# Reading a Binding Site Built Around an Arginine and a Bed of Phenylalanines

The most distinctive residue of this site is an arginine on the target, a positive charge that an acidic residue of the binder can pair with. Around it lie strand edges and a helix rich in phenylalanine. The target is a DUF4251 domain-containing protein from Weeksellaceae, and the binder is a minibinder of 86 residues.

Every structure and every effect on binding described here is computed by a model, not measured in a laboratory.

Target sequence: MNYFKHLFSLLFIFVAFNLFGQDFHTANIKVDYEQETGTLNISARTFTPHLEKAVGSDVGNKSGFENKLKAYVNDNVDVKINGKSLGTSYYGYQVNDKSTRIFFKYENISDINSIEVKASLLTDIFTDQQNIVTFDIKNKKNTIVLTNKNTVAKMSL

Starting binder, the first parent sequence: MSNEPLYTVEADFLDDDGEVEETLYLTIMVVEYNGKPGLLYVNPNDDEDGGIGFVVPSESADPTKEDVVKKLKAKIGKPVTFKFLN

Backbone model:
């Protein structure tokens, strides 16, 4: 089951990149709250070549890449919950062929009445970057498009 | 402020011989983009990998199916056919 699911995921990414035939300046950011565990998960999916350009390192330079990635996201990602800034809380990354996902995790979140996510990833290298943020919190979903003119997505609950 | 899908389409991408090479299912919704309406095209699939999406400007907050298809074709630049599922 999981192996088959991974195969479909890899094929879809490969197909989307090839079929569109364009250098899309987009990133997809999911913000998901696990109410039962009090955990907020954020994943940012980027095109690997774009991330390498912004970070200034090849993903093949593993520890060198991750050190620069941490610095990069620390300047470009911030979370505020109930009016309190929680910072970047970097959790890891995963390279999957043409895309790289960056994970952020915030623990001990007992409730969420308001959340703000700053995501200015790649807006420093592409003036037309679109960071598409999707919140899925307490059965409420909302999608907000961020650009270099507006880098903060907000949701009230 | 929940964004609801406006349309869902089956997009058939064609090879050089006009045969279907790949089929994608896309969700279209209207979003705010630089203070104006935008059309977000996104694959809704994706527990693990997430969908890659993109937004284009829209003249209307209530675009027609013809508008949605026209803007998508212009963005892709490859032969593609569409079937609306709603």
């Amino acid at each position: 089951m999981n192996y088959f699911k991974h195969l479909f995921s890899l094929l879809f990414i490969f197909v989307a990149f090839n079929l569109f035939g364009q250098d899309f300046h987009t990133a997809n950011i999911k913000v998901d709250y696990e109410q039962e565990t009090g955990t907020l998960n954020i994943s940012a999916r980027t095109f690997t070549p774009h991330l390498e350009k912004a970070v200034g390192s090849d993903v093949g330079n593993k520890s060198g890449f991750e050190n620069k990635l941490k610095a990069y996201v620390n300047d470009n990602v911030d979370v505020k919950i109930n009016g309190k800034s929680l910072g970047t809380s970097y959790y890891g990354y995963q390279v999957n062929d043409k895309s790289t996902r960056i994970f952020f995790k915030y623990e001990n979140i007992s409730d969420i009445n308001s959340i703000e996510v700053k995501a200015s990833l790649l807006t420093d290298i592409f003036t037309d970057q679109q960071n598409i943020v999707t919140f899925d919190i307490k059965n409420k979903k909302n999608t907000i498009v961020l650009t270099n003119k507006n880098t903060v997505a907000k949701m009230s609950l | 402020m929940s964004n609801e899908p406006l349309y869902t389409v089956e997009a058939d991408f064609l090879d050089d011989d006009g045969e279907v090479e790949e089929t994608l299912y896309l969700t279209i919704m209207v979003v705010e983009y630089n203070g104006k309406p935008g059309l977000l095209y996104v694959n809704p699939n994706d527990d693990e990998d997430g969908g890659i999406g993109f937004v284009v400007p829209s003249e209307s907050a209530d675009p027609t199916k013809e508008d949605v298809v026209k803007k998508l074709k212009a963005k892709i630049g490859k032969p593609v056919t569409f079937k609306f599922l709603n």

The arginine is target Arg101, and in the starting design binder Asp49 forms a salt bridge with it. Nearby, binder Ile52 and Phe54 lie against target phenylalanines, while binder Val31 and Val55 meet target Val145.

## Strands 3 and 4 and the loop between them

Trial 1. What do Asn43Ile on strand 3 and Val55Thr on strand 4 do together?

Result: the pair is expected to leave affinity about unchanged, so the parent sequence stays. Asn43 has no steady partner, whereas Ile43 reaches target Phe17 and Phe20. Thr55 keeps Val55's backbone hydrogen bond to Gln130 and its contact with Val145. The binder also shifts, which may offset the new hydrophobic contact.

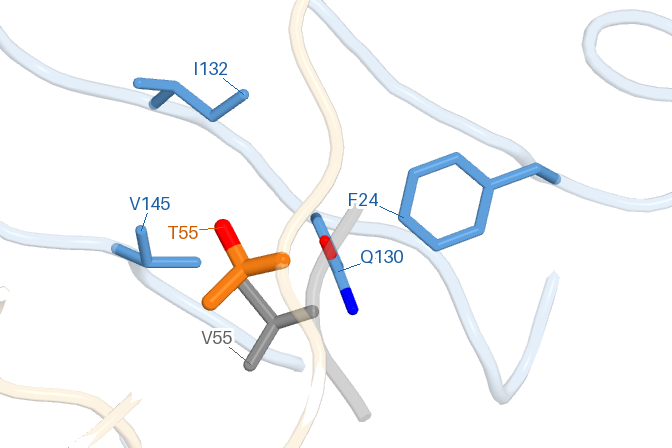
Close-up of Val55Thr, with the old side chain gray, the new one orange and target residues Phe24, Gln130, Ile132 and Val145 blue. Only one of the repeated predictions is pictured each time, with dashes for its possible hydrogen bonds; the text counts only contacts that most of the models share.

Trial 2. In the loop near Arg101, how does Glu48Trp/Gly50Glu compare with the parent sequence?

Result: affinity is expected to stay about the same, and the parent sequence is kept. Glu48 only grazes Arg101, and Trp48 only grazes Asn28. Gly50's backbone hydrogen bond to Arg45 disappears, as does Phe54's contact with Phe20. The contacts do not show what makes up for these losses.

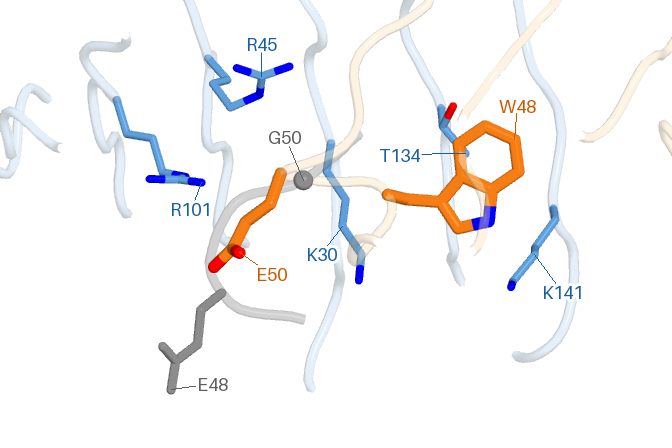
Close-up of Glu48Trp/Gly50Glu, the old binder laid onto the new pose, with target Lys30, Arg45, Arg101, Thr134 and Lys141.

## Val31 and the strand beside it

Trial 3. What follows from Val31Phe on strand 2 with Ile52Asp on strand 4?

Result: this pair is expected to reduce affinity greatly, so the parent sequence stands. Val31 touches Val145, and Ile52 lies against Arg45 and Phe47. With both changed, the model settles on no reliable placement, so there are no new contacts to read. A charged Asp in place of a greasy Ile probably suits Phe47 poorly, but the larger Phe31 may share the blame.

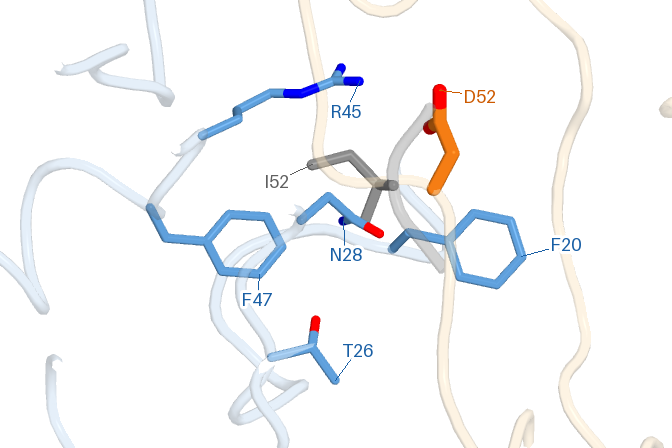
Close-up of Ile52Asp, with target Phe20, Thr26, Asn28, Arg45 and Phe47.

Trial 4. And if Val31 becomes acidic, with Val31Glu/Lys78Arg?

Result: a large reduction in affinity is expected, and the parent sequence remains. Again the predicted placement is unreliable, so the fate of Val31's contact with Val145 and Lys78's with Leu19 is unknown. A negative charge facing Val145 is a plausible problem; Lys78Arg at least keeps its charge.

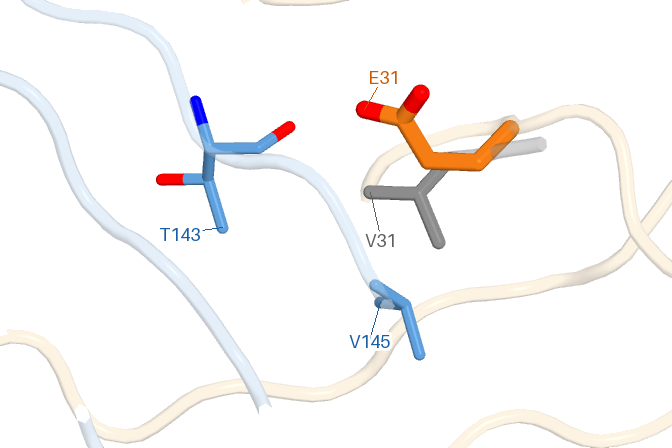
Close-up of Val31Glu, with target Thr143 and Val145.

## The strands facing the phenylalanines

Trial 5. What does one added hydroxyl do in Phe54Tyr on strand 4, made together with Glu22Asp on strand 2?

Result: the pair is expected to reduce affinity, and the parent sequence is retained. Phe54 rests against Phe20 and Phe24; Tyr54 keeps only Phe24. Asp22 loses Glu22's contact with Val15, and Gly53 loses its backbone hydrogen bond to Thr26. Asp47 gains a salt bridge with Arg45. The more polar Tyr may suit this greasy pocket less well, though the pair does not prove it.

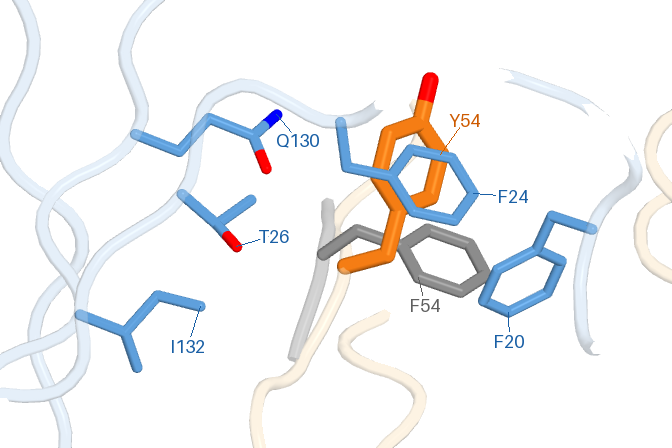
Close-up of Phe54Tyr, with target Phe20, Phe24, Thr26, Gln130 and Ile132.

Trial 6. Glu22Asp returns, now with Phe13Leu on strand 1. How does this pair fare?

Result: it is expected to leave affinity essentially as it was, so the parent sequence does not change. Phe13 contacts Leu19 and Phe20, and Glu22 contacts Val15; neither replacement holds a steady contact. These edge contacts therefore seem to contribute little, which shifts suspicion for trial 5 toward Phe54Tyr.

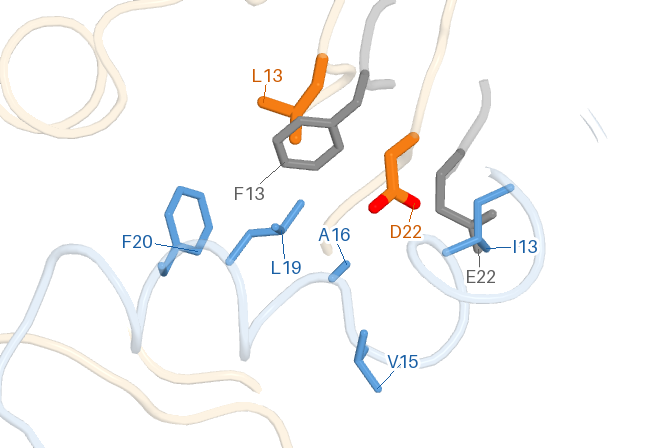
Close-up of Glu22Asp/Phe13Leu, with target Ile13, Val15, Ala16, Leu19 and Phe20.

Trial 7. What is the effect of Glu32His on strand 2 with Gly50Ala in the loop?

Result: this combination is expected to reduce affinity; the parent sequence holds. Glu32 merely brushes Val145, and His32 has no steady contact. Ala50 loses the backbone hydrogen bond to Arg45, but trial 2 loses it too without a predicted penalty, so the contacts leave this result unexplained.

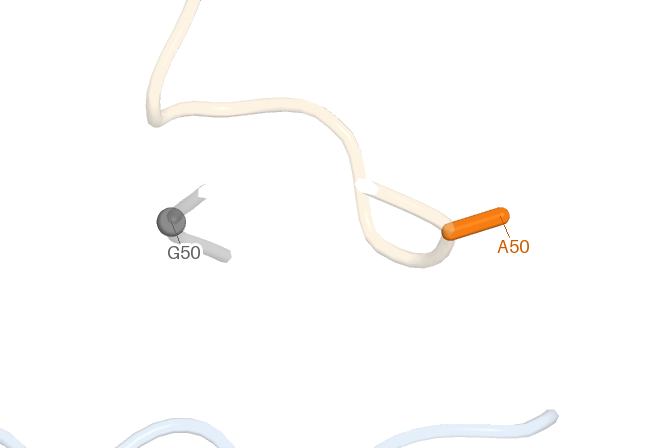
Close-up of Gly50Ala, the old binder laid onto the new pose, with no target residue close enough to be drawn.

## The turn into strand 4

Trial 8. Asn43Ile reappears, this time with Gly51Lys in the loop. What does the pair do?

Result: it is expected to enhance affinity and becomes the new parent sequence. Ile43 now meets Phe12, where Asn43 had no steady partner. Position 51 keeps its backbone hydrogen bond to Asn28 and adds one to Thr134. Tyr33 loses its hydrogen bond to Gln130, and Lys75 its contact with Phe24. Hydrophobic Ile43 beside an aromatic ring is a likely help, but trial 1 shows no gain from it in other company, so the credit stays shared.

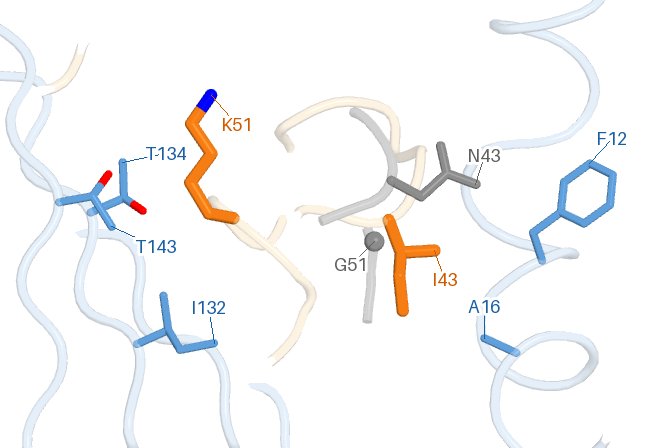
Close-up of Gly51Lys/Asn43Ile, the old binder laid onto the new pose, with target Phe12, Ala16, Ile132, Thr134 and Thr143.

Trial 9. On its own, what does Gly53Met on strand 4 change?

Result: the substitution is expected to enhance affinity, and the parent sequence now carries it. Gly53 only skims Thr26, Asn28 and Ile132. Met53 lies firmly against Asn28 and Ile132, and its backbone hydrogen-bonds to Thr26. Asp49 also gains hydrogen bonds to Arg45 and Asn96. The likely reason is simple: glycine has no side chain to fill this space, and methionine has a long hydrophobic one.

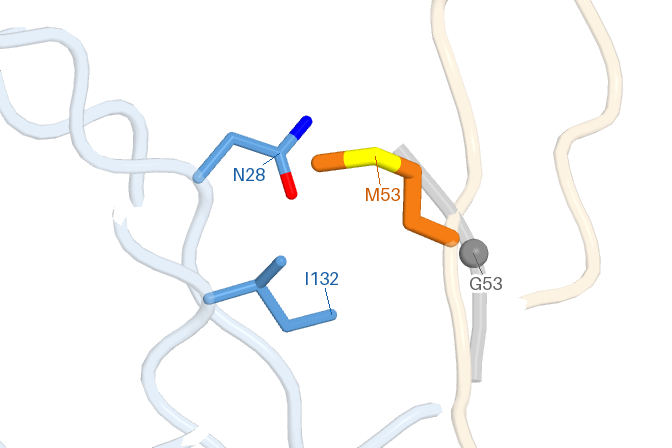
Close-up of Gly53Met, with target Asn28 and Ile132.

Trial 10. In the first loop, what does Asn3Glu alone do?

Result: affinity is expected to stay about level, leaving the parent sequence in place. Asn3 sits against Lys141. Glu3 touches Lys141 and Asn142 and hydrogen-bonds to Thr143, yet these extra contacts bring no predicted gain, and nothing in them explains why.

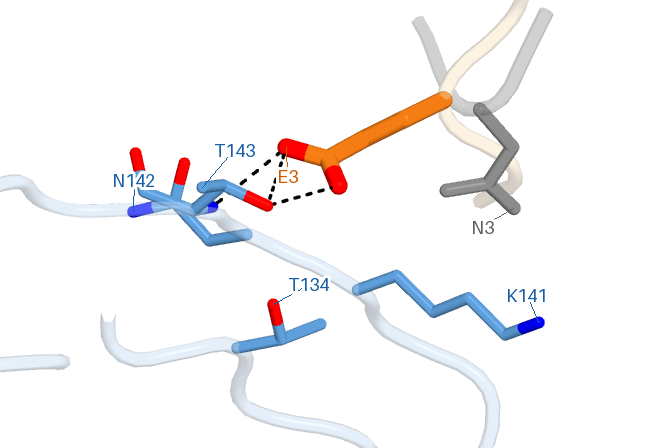
Close-up of Asn3Glu, with target Thr134, Lys141, Asn142 and Thr143.

Trial 11. What becomes of the loop with Asn45Val/Asp47Gln?

Result: the two together are expected to reduce affinity, so the parent sequence is unchanged. Val45 gains contact with Phe12, which Asn45 only grazes. Gln47 loses Asp47's hydrogen bonds to His6 and Ser9, and Asp49 loses its bonds to Asn96 and Ser99. The lost polar contacts probably outweigh one greasy gain.

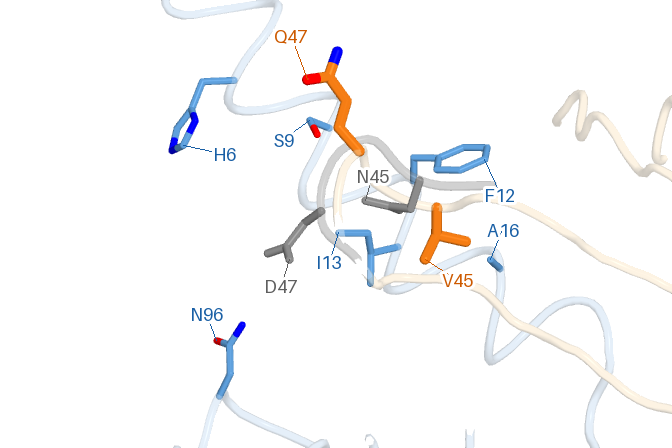
Close-up of Asn45Val/Asp47Gln, with target His6, Ser9, Phe12, Ile13, Ala16 and Asn96.

Trial 12. How does Gly50Met combine with Met53Gln?

Result: affinity is expected to fall greatly, and the parent sequence stays. Met50 gains contact with Ser9 and Ile13. Gln53 keeps the backbone bond to Thr26 and the contact with Ile132, and adds a hydrogen bond to Asn28, but Lys51 loses its own backbone bond to Asn28. Polar Gln may suit Ile132 less than Met does, though the contacts do not account for so large a drop.

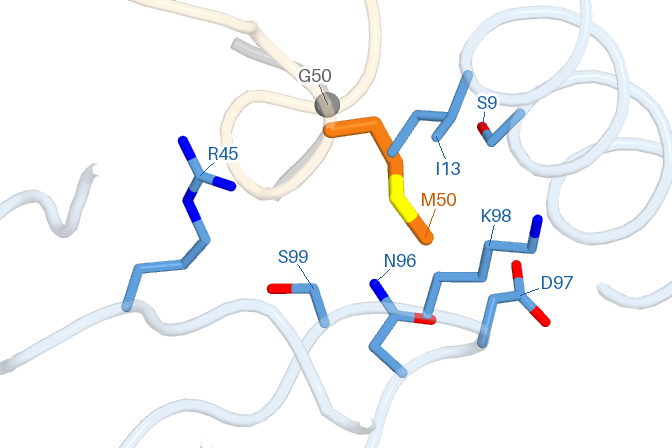
Close-up of Gly50Met, with target Ser9, Ile13, Arg45, Asn96, Asp97, Lys98 and Ser99.

## The edge by Val145, the first loop and the helix

Trial 13. What does Tyr33Met on strand 2 do alongside Val55Thr on strand 4?

Result: the pair is expected to enhance affinity and is carried forward as the parent sequence. The contacts hardly differ: Met33 still meets Val145 and Thr147, and Thr55 keeps its backbone bond to Gln130 and its contact with Val145. Tyr33 had already lost its hydrogen bond to Gln130, so a fully hydrophobic side chain may now fit better, but this is only an inference.

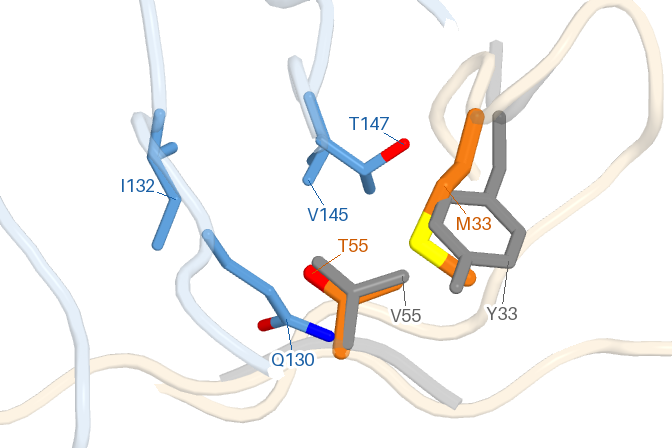
Close-up of Tyr33Met/Val55Thr, with target Gln130, Ile132, Val145 and Thr147.

Trial 14. Two asparagines turn hydrophobic or aromatic in Asn3Tyr/Asn45Ile. What happens?

Result: a large reduction in affinity is expected, and the parent sequence stands. Tyr3 touches Lys141 and Asn142 but loses Asn3's hydrogen bond to Thr143. Ile45 gains Leu11, Phe12 and Val15, while Asp49 loses its hydrogen bonds to Asn96 and Ser99. As in trial 11, greasy contacts from position 45 seem not to repay lost polar ones.

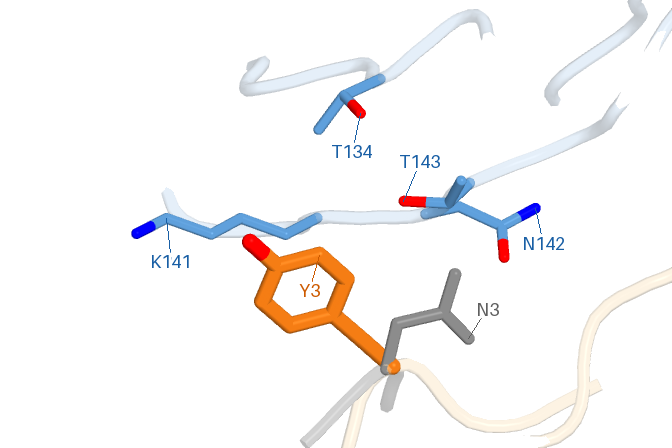
Close-up of Asn3Tyr, with target Thr134, Lys141, Asn142 and Thr143.

Trial 15. What do Glu22Arg on strand 2 and Leu72Phe on the helix bring?

Result: little change in affinity is expected, so the parent sequence remains. Arg22 only grazes Leu19, which Glu22 contacts properly, and Phe72 loses Leu72's hold on Phe20. Leu24 picks up Phe20 and Val31 picks up Val145, so gains and losses may roughly cancel.

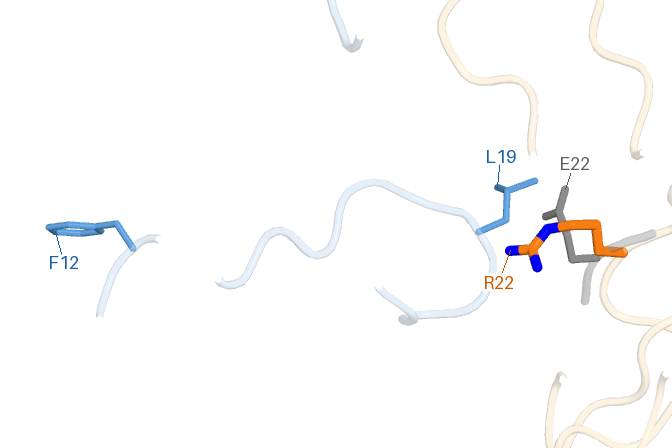
Close-up of Glu22Arg, with target Phe12 and Leu19.

Trial 16. What is the effect of Met1Gln with Glu48Lys, which reverses a charge near Arg101?

Result: the pair is expected to reduce affinity, and the parent sequence is kept. Met1 brushes Lys141; Gln1 has no steady contact. Lys48 reaches Asn96 and makes a backbone hydrogen bond to Arg101, but Asp49 loses its bond to Ser99 and Ile52 its contact with Phe17. Another positive charge near Arg45 and Arg101 is probably unwelcome.

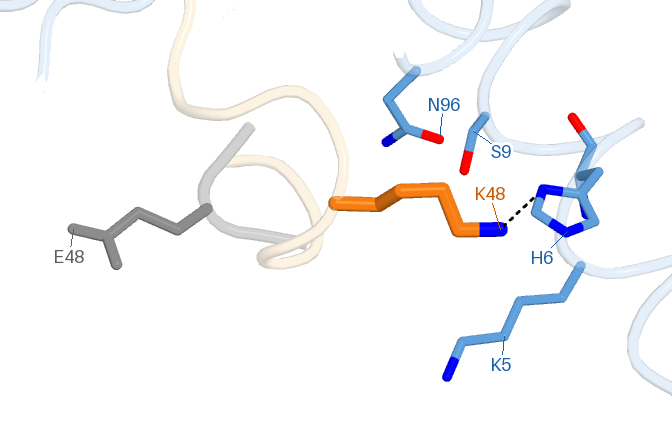
Close-up of Glu48Lys, the old binder laid onto the new pose, with target Lys5, His6, Ser9 and Asn96.

## The whole interface

The best design overall is the one from trial 13. It carries Tyr33Met, Asn43Ile, Gly51Lys, Gly53Met and Val55Thr, and its predicted affinity is much higher than that of the starting design.

Final binder: MSNEPLYTVEADFLDDDGEVEETLYLTIMVVEMNGKPGLLYVIPNDDEDGKIMFTVPSESADPTKEDVVKKLKAKIGKPVTFKFLN

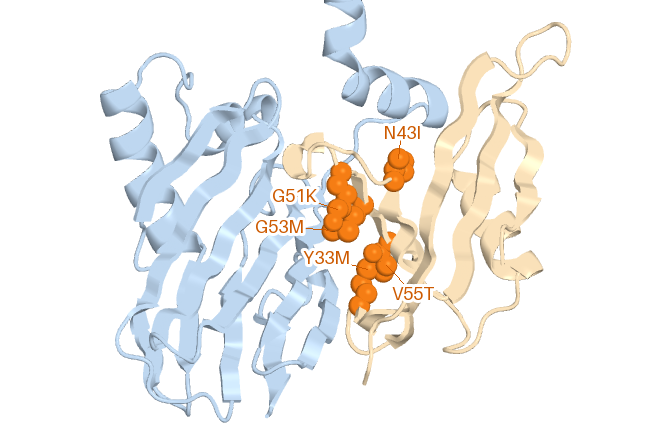
The whole final complex, with the target pale blue, the binder pale orange and the side chains that differ from the start shown as orange spheres.

## What this target wants from a binder

The predictions favor an acidic residue at position 49, where Asp49 pairs with Arg101 and hydrogen-bonds to Asn96; it is never replaced here, so its worth is inferred from its contacts. They also favor keeping Asp47 and avoiding a positive charge at 48, though both hints come from paired substitutions.

The clearest lesson is at position 53, where a long hydrophobic side chain facing Asn28 and Ile132 is expected to help on its own. Hydrophobic residues also suit position 43, near Phe12 and Phe20, and position 33, beside Val145, but their partners may share the credit. Position 54 appears to prefer Phe to Tyr.

Val31 is best left alone: both a larger and a charged replacement accompany large predicted losses. Gly50 never improves when replaced, and hydrophobic residues at 45 appear only in losing pairs. Positions 13 and 22 look tolerant. Above all, added contacts do not guarantee a gain, so it pays to check what the polar network around Asp49 gives up in return.